The target was an ANR family transcriptional regulator from Pasteurellaceae: MCKGRKMEMNYKELSGLAREVERAGDLSYAASVWHKAAGKAKKEANKQWAVRRAAFCERWCGRIEKEKNNDGAVVTTR

The starting binder was an antibody Fv: VH: QITLKESGPTLVKPTQTLTLTCTVSGFSLTRYMVHWIRQPPGKALEWLGVIFPKDQKYYNAAFMSRLTITKDNSKNQVVLTMNNMDPVDTATYYCARIDDGVDLIAYWGQGTLVTVSS VL: DIQMTQSPSSLSASVGDRVTITCKASQDIRYFLAWYQQKPGKAPKLLIYDASNRYTGVPDRFSGSGYGTDFTFTISSLQPEDIATYFCQQYDFPPLTFGQGTKLEIK

Here is the predicted structure of the unmutated complex.
Amino acid sequence: MCKGRKMEMNYKELSGLAREVERAGDLSYAASVWHKAAGKAKKEANKQWAVRRAAFCERWCGRIEKEKNNDGAVVTTR
Amino acid sequence: QITLKESGPTLVKPTQTLTLTCTVSGFSLTRYMVHWIRQPPGKALEWLGVIFPKDQKYYNAAFMSRLTITKDNSKNQVVLTMNNMDPVDTATYYCARIDDGVDLIAYWGQGTLVTVSS
Amino acid sequence: DIQMTQSPSSLSASVGDRVTITCKASQDIRYFLAWYQQKPGKAPKLLIYDASNRYTGVPDRFSGSGYGTDFTFTISSLQPEDIATYFCQQYDFPPLTFGQGTKLEIK
């Protein structure tokens, strides 16, 4: 694939990115990428997997205050 | 084979601190979150909280003031600490893991009954 | 918190009967509902996920349906080994919450 023109990611690339972001704990961003992956899925099983992972990330990415993530702070879902 | 096993004291006096250890096998705590759930005798299960691979924690607000979940990845141990125990905290305590395929708790420890009485 | 209310709280039926248990969520949880089976002294076993999908290894006499707030769990032909407590659990939004359970007995 030529550099410069290949900016649109396919399902494999998007789901790979979503998995990496999810493992890094940025669940808000991971949910966004999983939704994009669902939109690119050609197989129904892949689409349903991406939708389920997006829901997981949304479920656990809360309004947990980041400034209280030091000592007895409210837990983030990252 | 994925396993989880709870261990710790089975009798605790009111006001004491409960410490339970969940020892896991067949998976890495660097990749999977672990939940704590309890069940008072004859009552509904109550979700206590979860610890994520990167040590982020999320506690049920009802227990948050006296609950701490920690882990040691190298020892395959997740530790539940609950302060100021009361007889109403008598329950079977479970640690549990999700099944990735369904994103839902499917692997449970055998549970340990903790009785809080004077 | 999302409250889960089951009905009935207990139920007696004969082998071969169709058994139906309902679960109502206090707010819309879409399809993020599971059904568990728990036998005395044992940890729960996952039977149904996403309201209607059977978990791996679960016999096809077990089924679920529903969306939003009203959900149904069915055993199409009750077997002796199905004596247990059955409960629903929502996982749309934390805290994860569970129904109080339905104790199923064989006549």

Residues were numbered sequentially along each chain, and antibody residues are marked heavy or light. The site was largely helical, with the aromatic target residues Phe56 and Trp60 lying among Arg23, Arg52, Arg53 and Arg59. Heavy chain side chains initially covered the aromatic pair, while heavy Asp103 and light Asp50 supplied salt bridges. All structures and binding effects were computed rather than measured. Each variant was compared with the parent sequence, the best design up to that point.

## Variant 1: heavy 31, 52, 102 and light 32

Heavy Arg31Glu, Phe52Trp and Val102Thr, together with light Phe32Tyr, were predicted to stabilize the complex. Heavy Arg31 had placed a positive charge beside target Arg23, whereas Glu31 packed against it. In CDR-H2, heavy Trp52 kept the phenylalanine's contact with target Trp60, added Arg23, Leu27 and Phe56, and hydrogen-bonded to the Glu22 backbone, which a phenyl ring cannot do.

Heavy Thr102 formed a backbone hydrogen bond to target Arg52, light residue 32 moved from target Ala55 to Arg59, and the pose shifted. Reduced repulsion and broader aromatic packing were plausible causes, although no mutation was tested alone. All four were carried forward.

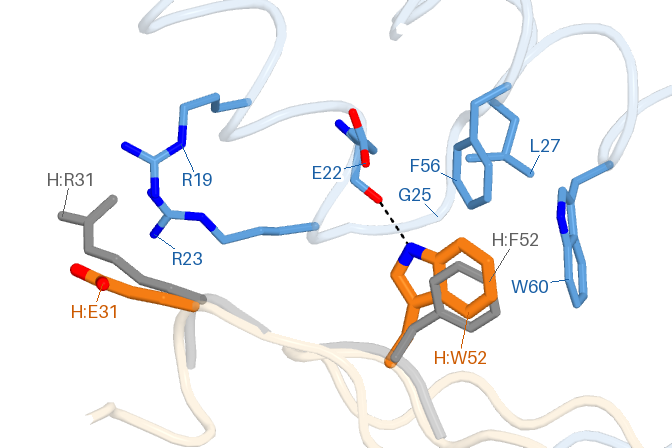
Heavy Phe52Trp and Arg31Glu near target Glu22, Arg23, Leu27, Phe56 and Trp60, with the old binder overlaid on the new pose (old side chains gray, new orange, target blue). Each close-up shows one of several predicted models, with close polar atoms joined by dashes; only those that persist from model to model count as bonds in the text.

## Variant 2: light 93

Light Phe93Ser, in CDR-L3, was predicted to stabilize the complex. The phenylalanine had rested against target Arg63, while serine only grazed Arg59 and Arg63. The pose shifted, so that heavy Trp52 and Gln56 replaced heavy Tyr58 against target Ile64, and heavy Gln56 hydrogen-bonded to the target Ala24 backbone. Removing bulk may have let the heavy chain seat better. The mutation was retained.

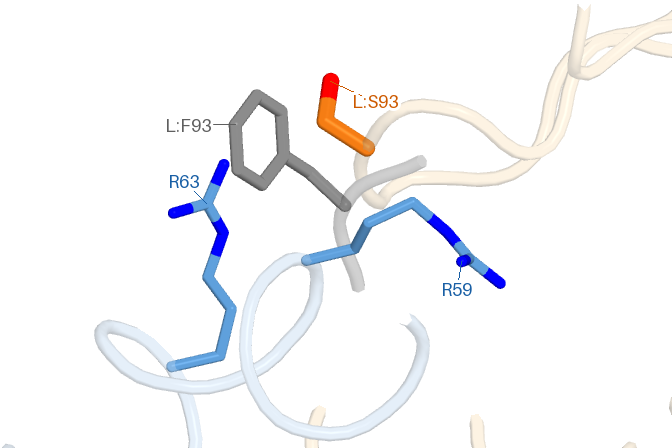
Light Phe93Ser beside target Arg59 and Arg63.

## Variant 3: heavy 54, 55, 59 and light 93

Combining heavy Lys54Met, Asp55His and Tyr59Asp with light Ser93Trp was predicted to destabilize the complex severely. In the parent sequence, heavy Lys54 lay against target Arg23 and Ala24, and the other three made little or no contact. The variant could not be placed reliably on the target, so the cause remained unresolved. It was discarded.

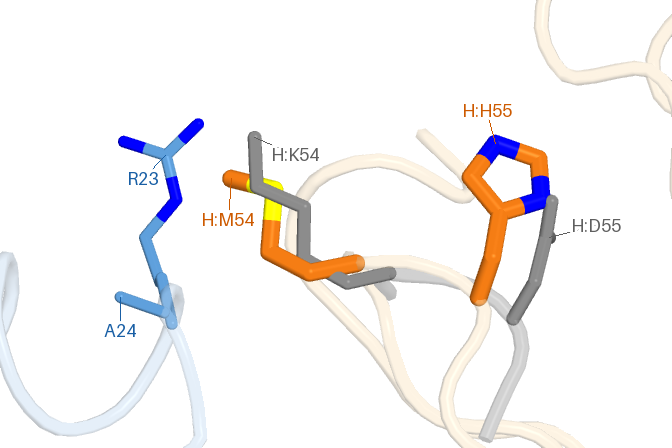
Heavy Lys54Met and Asp55His with target Arg23 and Ala24.

## Variant 4: heavy 105

The CDR-H3 mutation heavy Ile105Phe gave a predicted stabilization. Neither side chain contacted the target consistently. Elsewhere, heavy His35 and light Leu96 gained packing against target Trp60, and heavy Asp103 regained a salt bridge to target Arg59. The ring may have acted indirectly by adjusting the loop. It entered the parent sequence.

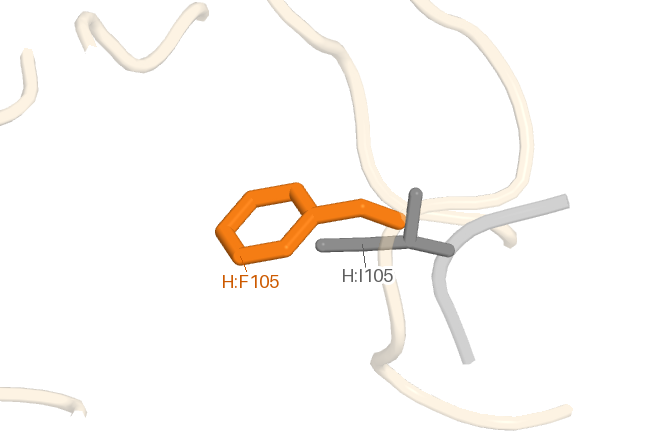
Heavy Ile105Phe, with no target residue near enough to draw.

## Variant 5: heavy 57

Heavy Lys57Asp was predicted to destabilize the complex. This CDR-H2 residue exchanged faint contacts with target Glu67 and Lys68 for an equally faint one with Thr77. Reversing the charge near target Glu67 may have been unfavorable, and a new salt bridge from light Asp1 to target Arg63 did not compensate. Lysine was kept.

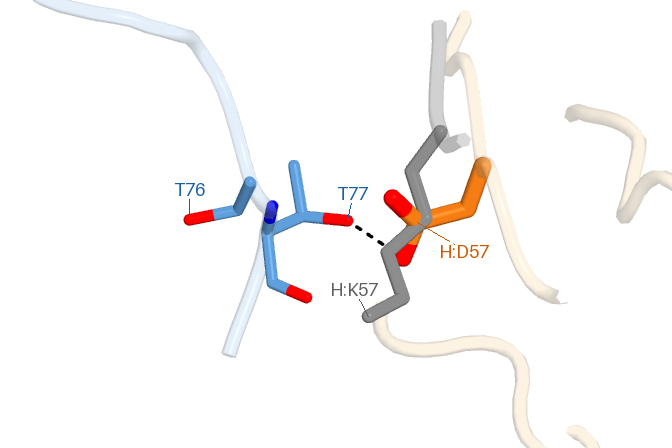
Heavy Lys57Asp near target Thr76 and Thr77.

## Variant 6: light 92

Light Asp92Asn left predicted stability essentially unchanged. Both CDR-L3 side chains only brushed target Arg59, suggesting that the negative charge contributed little. The parent sequence stood.

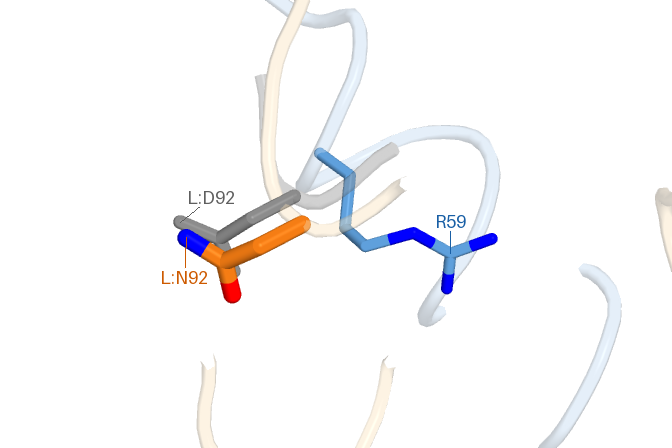
Light Asp92Asn beside target Arg59.

## Variant 7: light 92 again

Light Asp92Ser was predicted neither to stabilize nor to destabilize the complex, and was not adopted. Serine remained at the fringe of target Arg59. With an acid, an amide and a small hydroxyl performing alike, the position appeared tolerant of small polar residues.

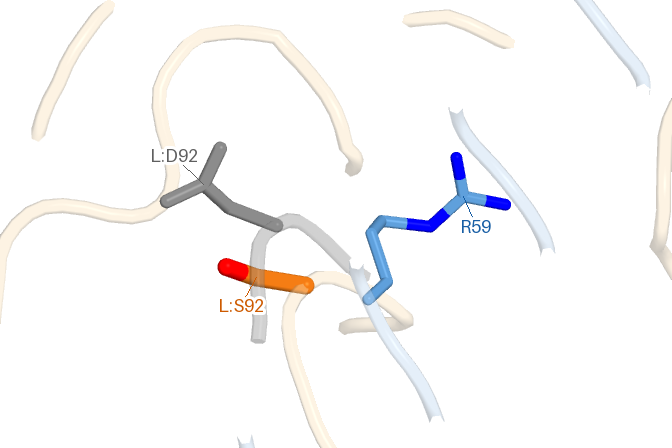
Light Asp92Ser beside target Arg59.

## Variant 8: heavy 31

Heavy Glu31Trp, in CDR-H1, had no appreciable predicted effect. Tryptophan kept the contact with target Arg23 and reached Arg19. Heavy Thr30 gained a backbone hydrogen bond to target Arg23, but the positive charge of heavy Lys54 also came close to that arginine, so gains and costs may have cancelled. Glutamate was kept.

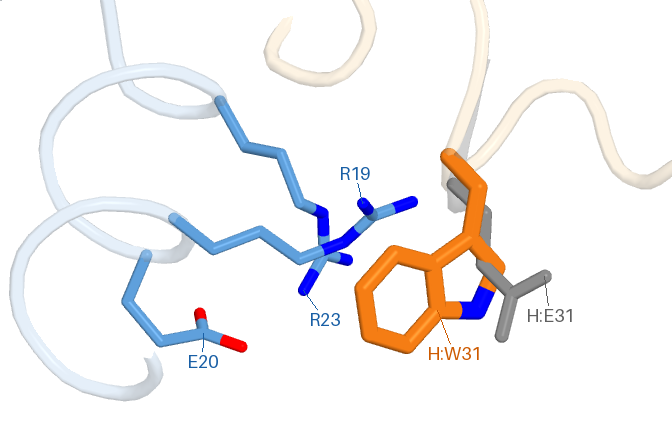
Heavy Glu31Trp with target Arg19, Glu20 and Arg23.

## Variant 9: heavy 53

With heavy Pro53Thr, the complex was predicted to be destabilized. Proline had packed against target Arg23, and threonine instead hydrogen-bonded to its backbone. Neighboring heavy Lys54 lost both its packing and its backbone-to-backbone hydrogen bond with that arginine. Proline may therefore have held CDR-H2 in a shape worth more than the new bond, and it was retained.

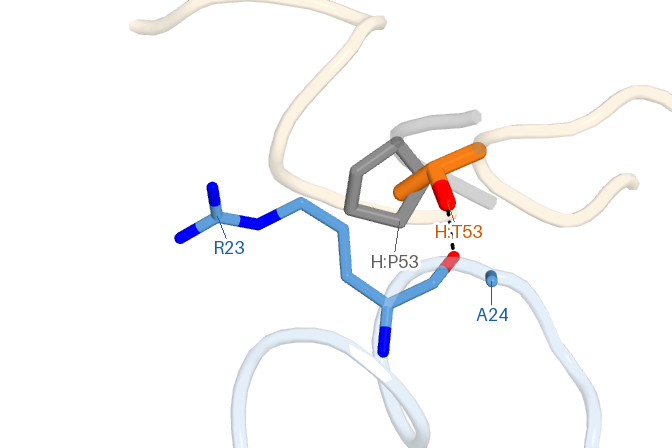
Heavy Pro53Thr near target Arg23 and Ala24.

## Variant 10: light 94

Light Pro94Asn was predicted to destabilize the complex strongly. The CDR-L3 proline had packed against target Trp60 and Arg63 and made a backbone hydrogen bond to Arg63. Asparagine preserved only the Trp60 contact. The rigid, nonpolar ring probably both fitted this surface and oriented the backbone. The mutation was rejected.

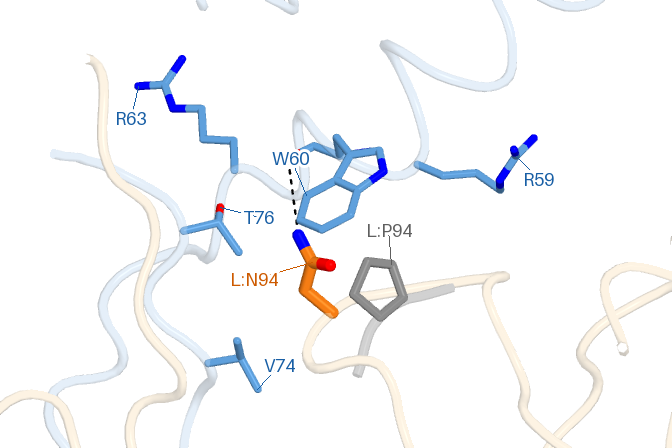
Light Pro94Asn with target Arg59, Trp60 and Arg63.

## Variant 11: heavy 104

Heavy Leu104Thr was predicted to stabilize the complex. Neither residue made a persistent contact with the target, so the contacts did not explain the gain. A smaller, more polar side chain may have influenced CDR-H3 next to the salt-bridging heavy Asp103. The mutation was carried forward.

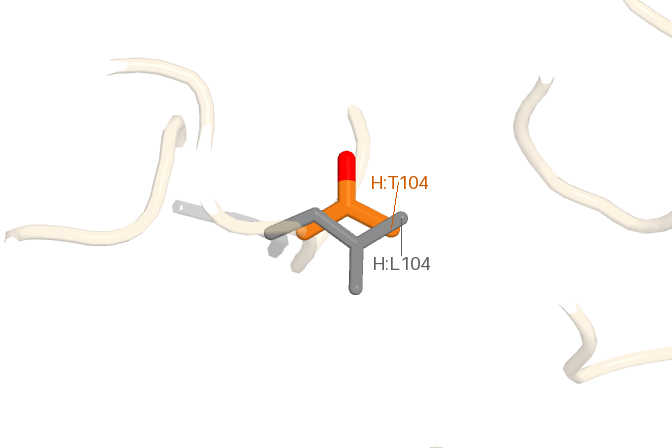
Heavy Leu104Thr, with no target residue within drawing range.

## Variant 12: heavy 30

Predicted stability was about the same after heavy Thr30Tyr. Like threonine, the larger CDR-H1 side chain only skimmed target Arg23. Heavy Tyr58 gained contacts with target Trp60 and Glu67 without evident benefit, and the parent sequence was unchanged.

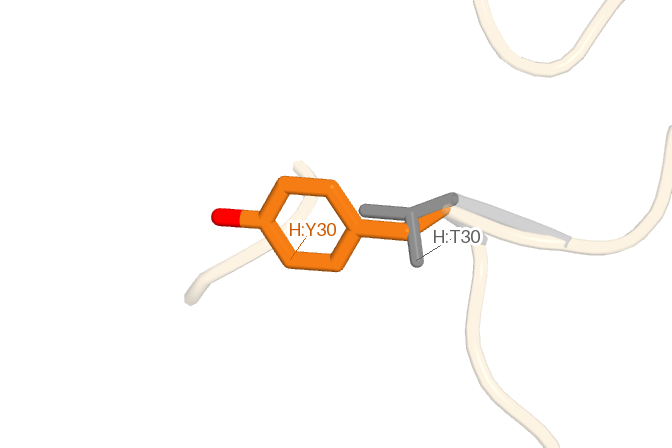
Heavy Thr30Tyr, with the old binder overlaid on the new pose and no target residue close enough to draw.

## Variant 13: heavy 31 again

Heavy Glu31Val was predicted to be neutral and was not adopted. Valine packed against target Arg23, as glutamate and tryptophan had. A negative charge thus seemed unnecessary, and any benefit from the earlier heavy Arg31Glu more likely came from removing arginine.

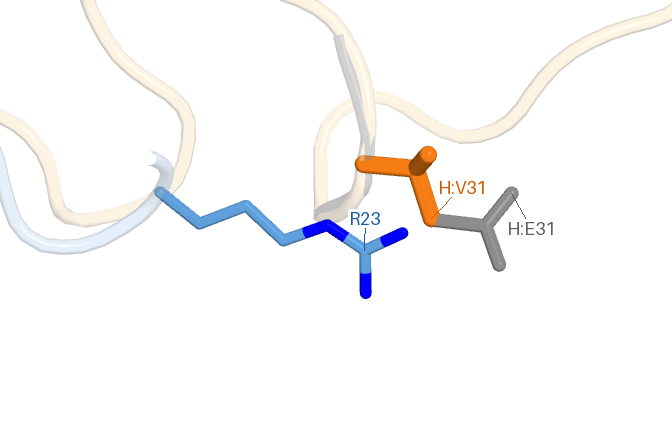
Heavy Glu31Val beside target Arg23, with the old binder overlaid on the new pose.

## Variant 14: heavy 53, 54, 103 and light 30

Together, heavy Pro53Ala, Lys54Gly and Asp103Glu and light Arg30Gly were predicted to destabilize the complex. Heavy Ala53 still touched target Arg23. Heavy Gly54 kept the backbone hydrogen bond but lost the lysine's packing against target Arg23 and Ala24. Heavy Glu103 retained salt bridges to target Arg52 and Arg59 but lost Arg53, which paired with heavy Asp100. Light Gly30 gave up a marginal contact with target Arg59.

A more flexible CDR-H2 or a poorer fit of the longer acid could have been responsible, but the effects were not separable. None of the mutations was kept.

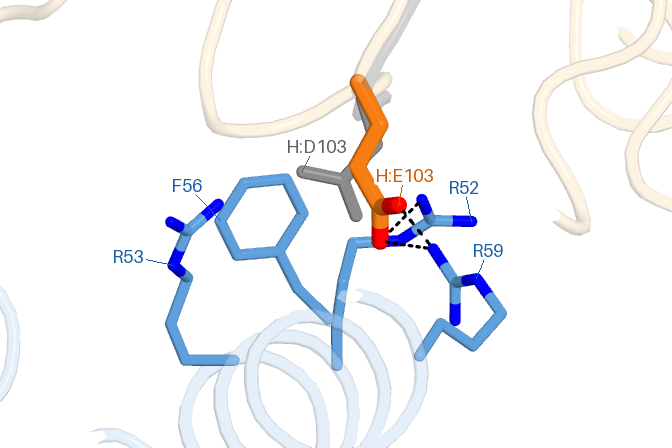
Heavy Asp103Glu among target Arg52, Arg53, Phe56 and Arg59.

## Variant 15: heavy 58

Heavy Tyr58Phe made little difference to predicted stability. Both CDR-H2 rings lay against target Arg63 and Ile64, suggesting that the hydroxyl was dispensable. Tyrosine remained in the parent sequence.

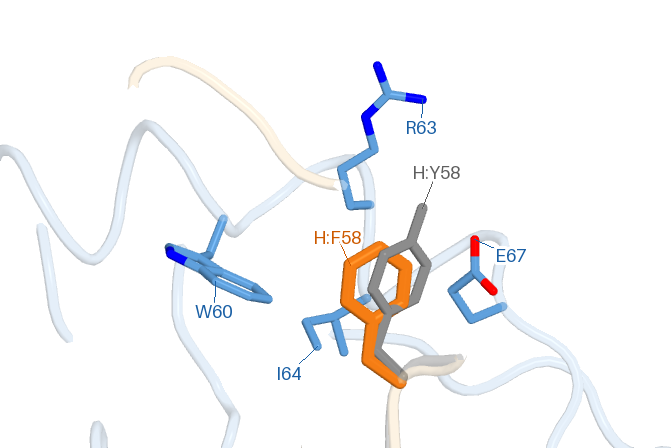
Heavy Tyr58Phe with target Trp60, Arg63, Ile64 and Glu67.

## Final design and target preferences

The best design was variant 11: VH: QITLKESGPTLVKPTQTLTLTCTVSGFSLTEYMVHWIRQPPGKALEWLGVIWPKDQKYYNAAFMSRLTITKDNSKNQVVLTMNNMDPVDTATYYCARIDDGTDTFAYWGQGTLVTVSS VL: DIQMTQSPSSLSASVGDRVTITCKASQDIRYYLAWYQQKPGKAPKLLIYDASNRYTGVPDRFSGSGYGTDFTFTISSLQPEDIATYFCQQYDSPPLTFGQGTKLEIK

It carried heavy Arg31Glu, Phe52Trp, Val102Thr, Leu104Thr and Ile105Phe, with light Phe32Tyr and Phe93Ser. Its interface was modelled with confidence, and the complex was predicted to be far more stable than the starting one.

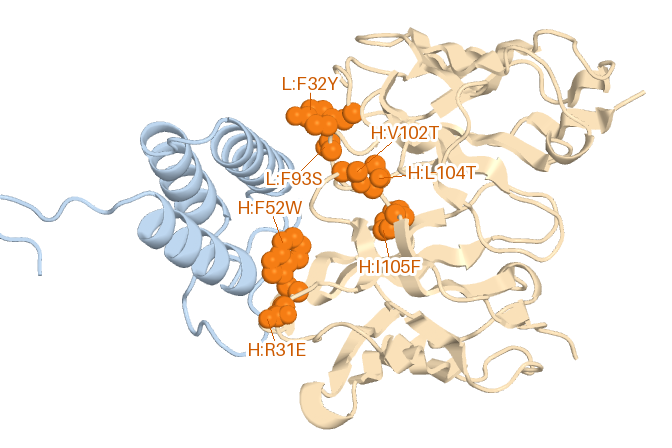
The whole final complex, with the target pale blue, the binder pale orange and side chains that differ from the start as orange spheres.

The predictions favored aromatic and nonpolar cover for target Phe56 and Trp60. Heavy Trp52 spanned both, supported by heavy Met33, His35, Trp47, Val50 and Ile98 and light Pro94 and Leu96. The surrounding arginines were met by acids and hydrogen-bonding groups. Heavy Asp103 bridged target Arg52, Arg53 and Arg59, while light Asp50, Tyr32 and Ser93 engaged target Arg52, Arg59 and Arg63, respectively.

The predictions also favored proline at heavy 53 and light 94, a small residue at light 93, and threonine and phenylalanine at heavy 104 and 105, although those two lacked steady target contact. Heavy 30, 31 and 58 and light 92 tolerated the single mutations tried, without gain. Polar replacements for the two prolines and aspartate at heavy 57 were disfavored. On the weaker evidence of combined mutations, so were arginine at heavy 31 and loss of the heavy Lys54 packing.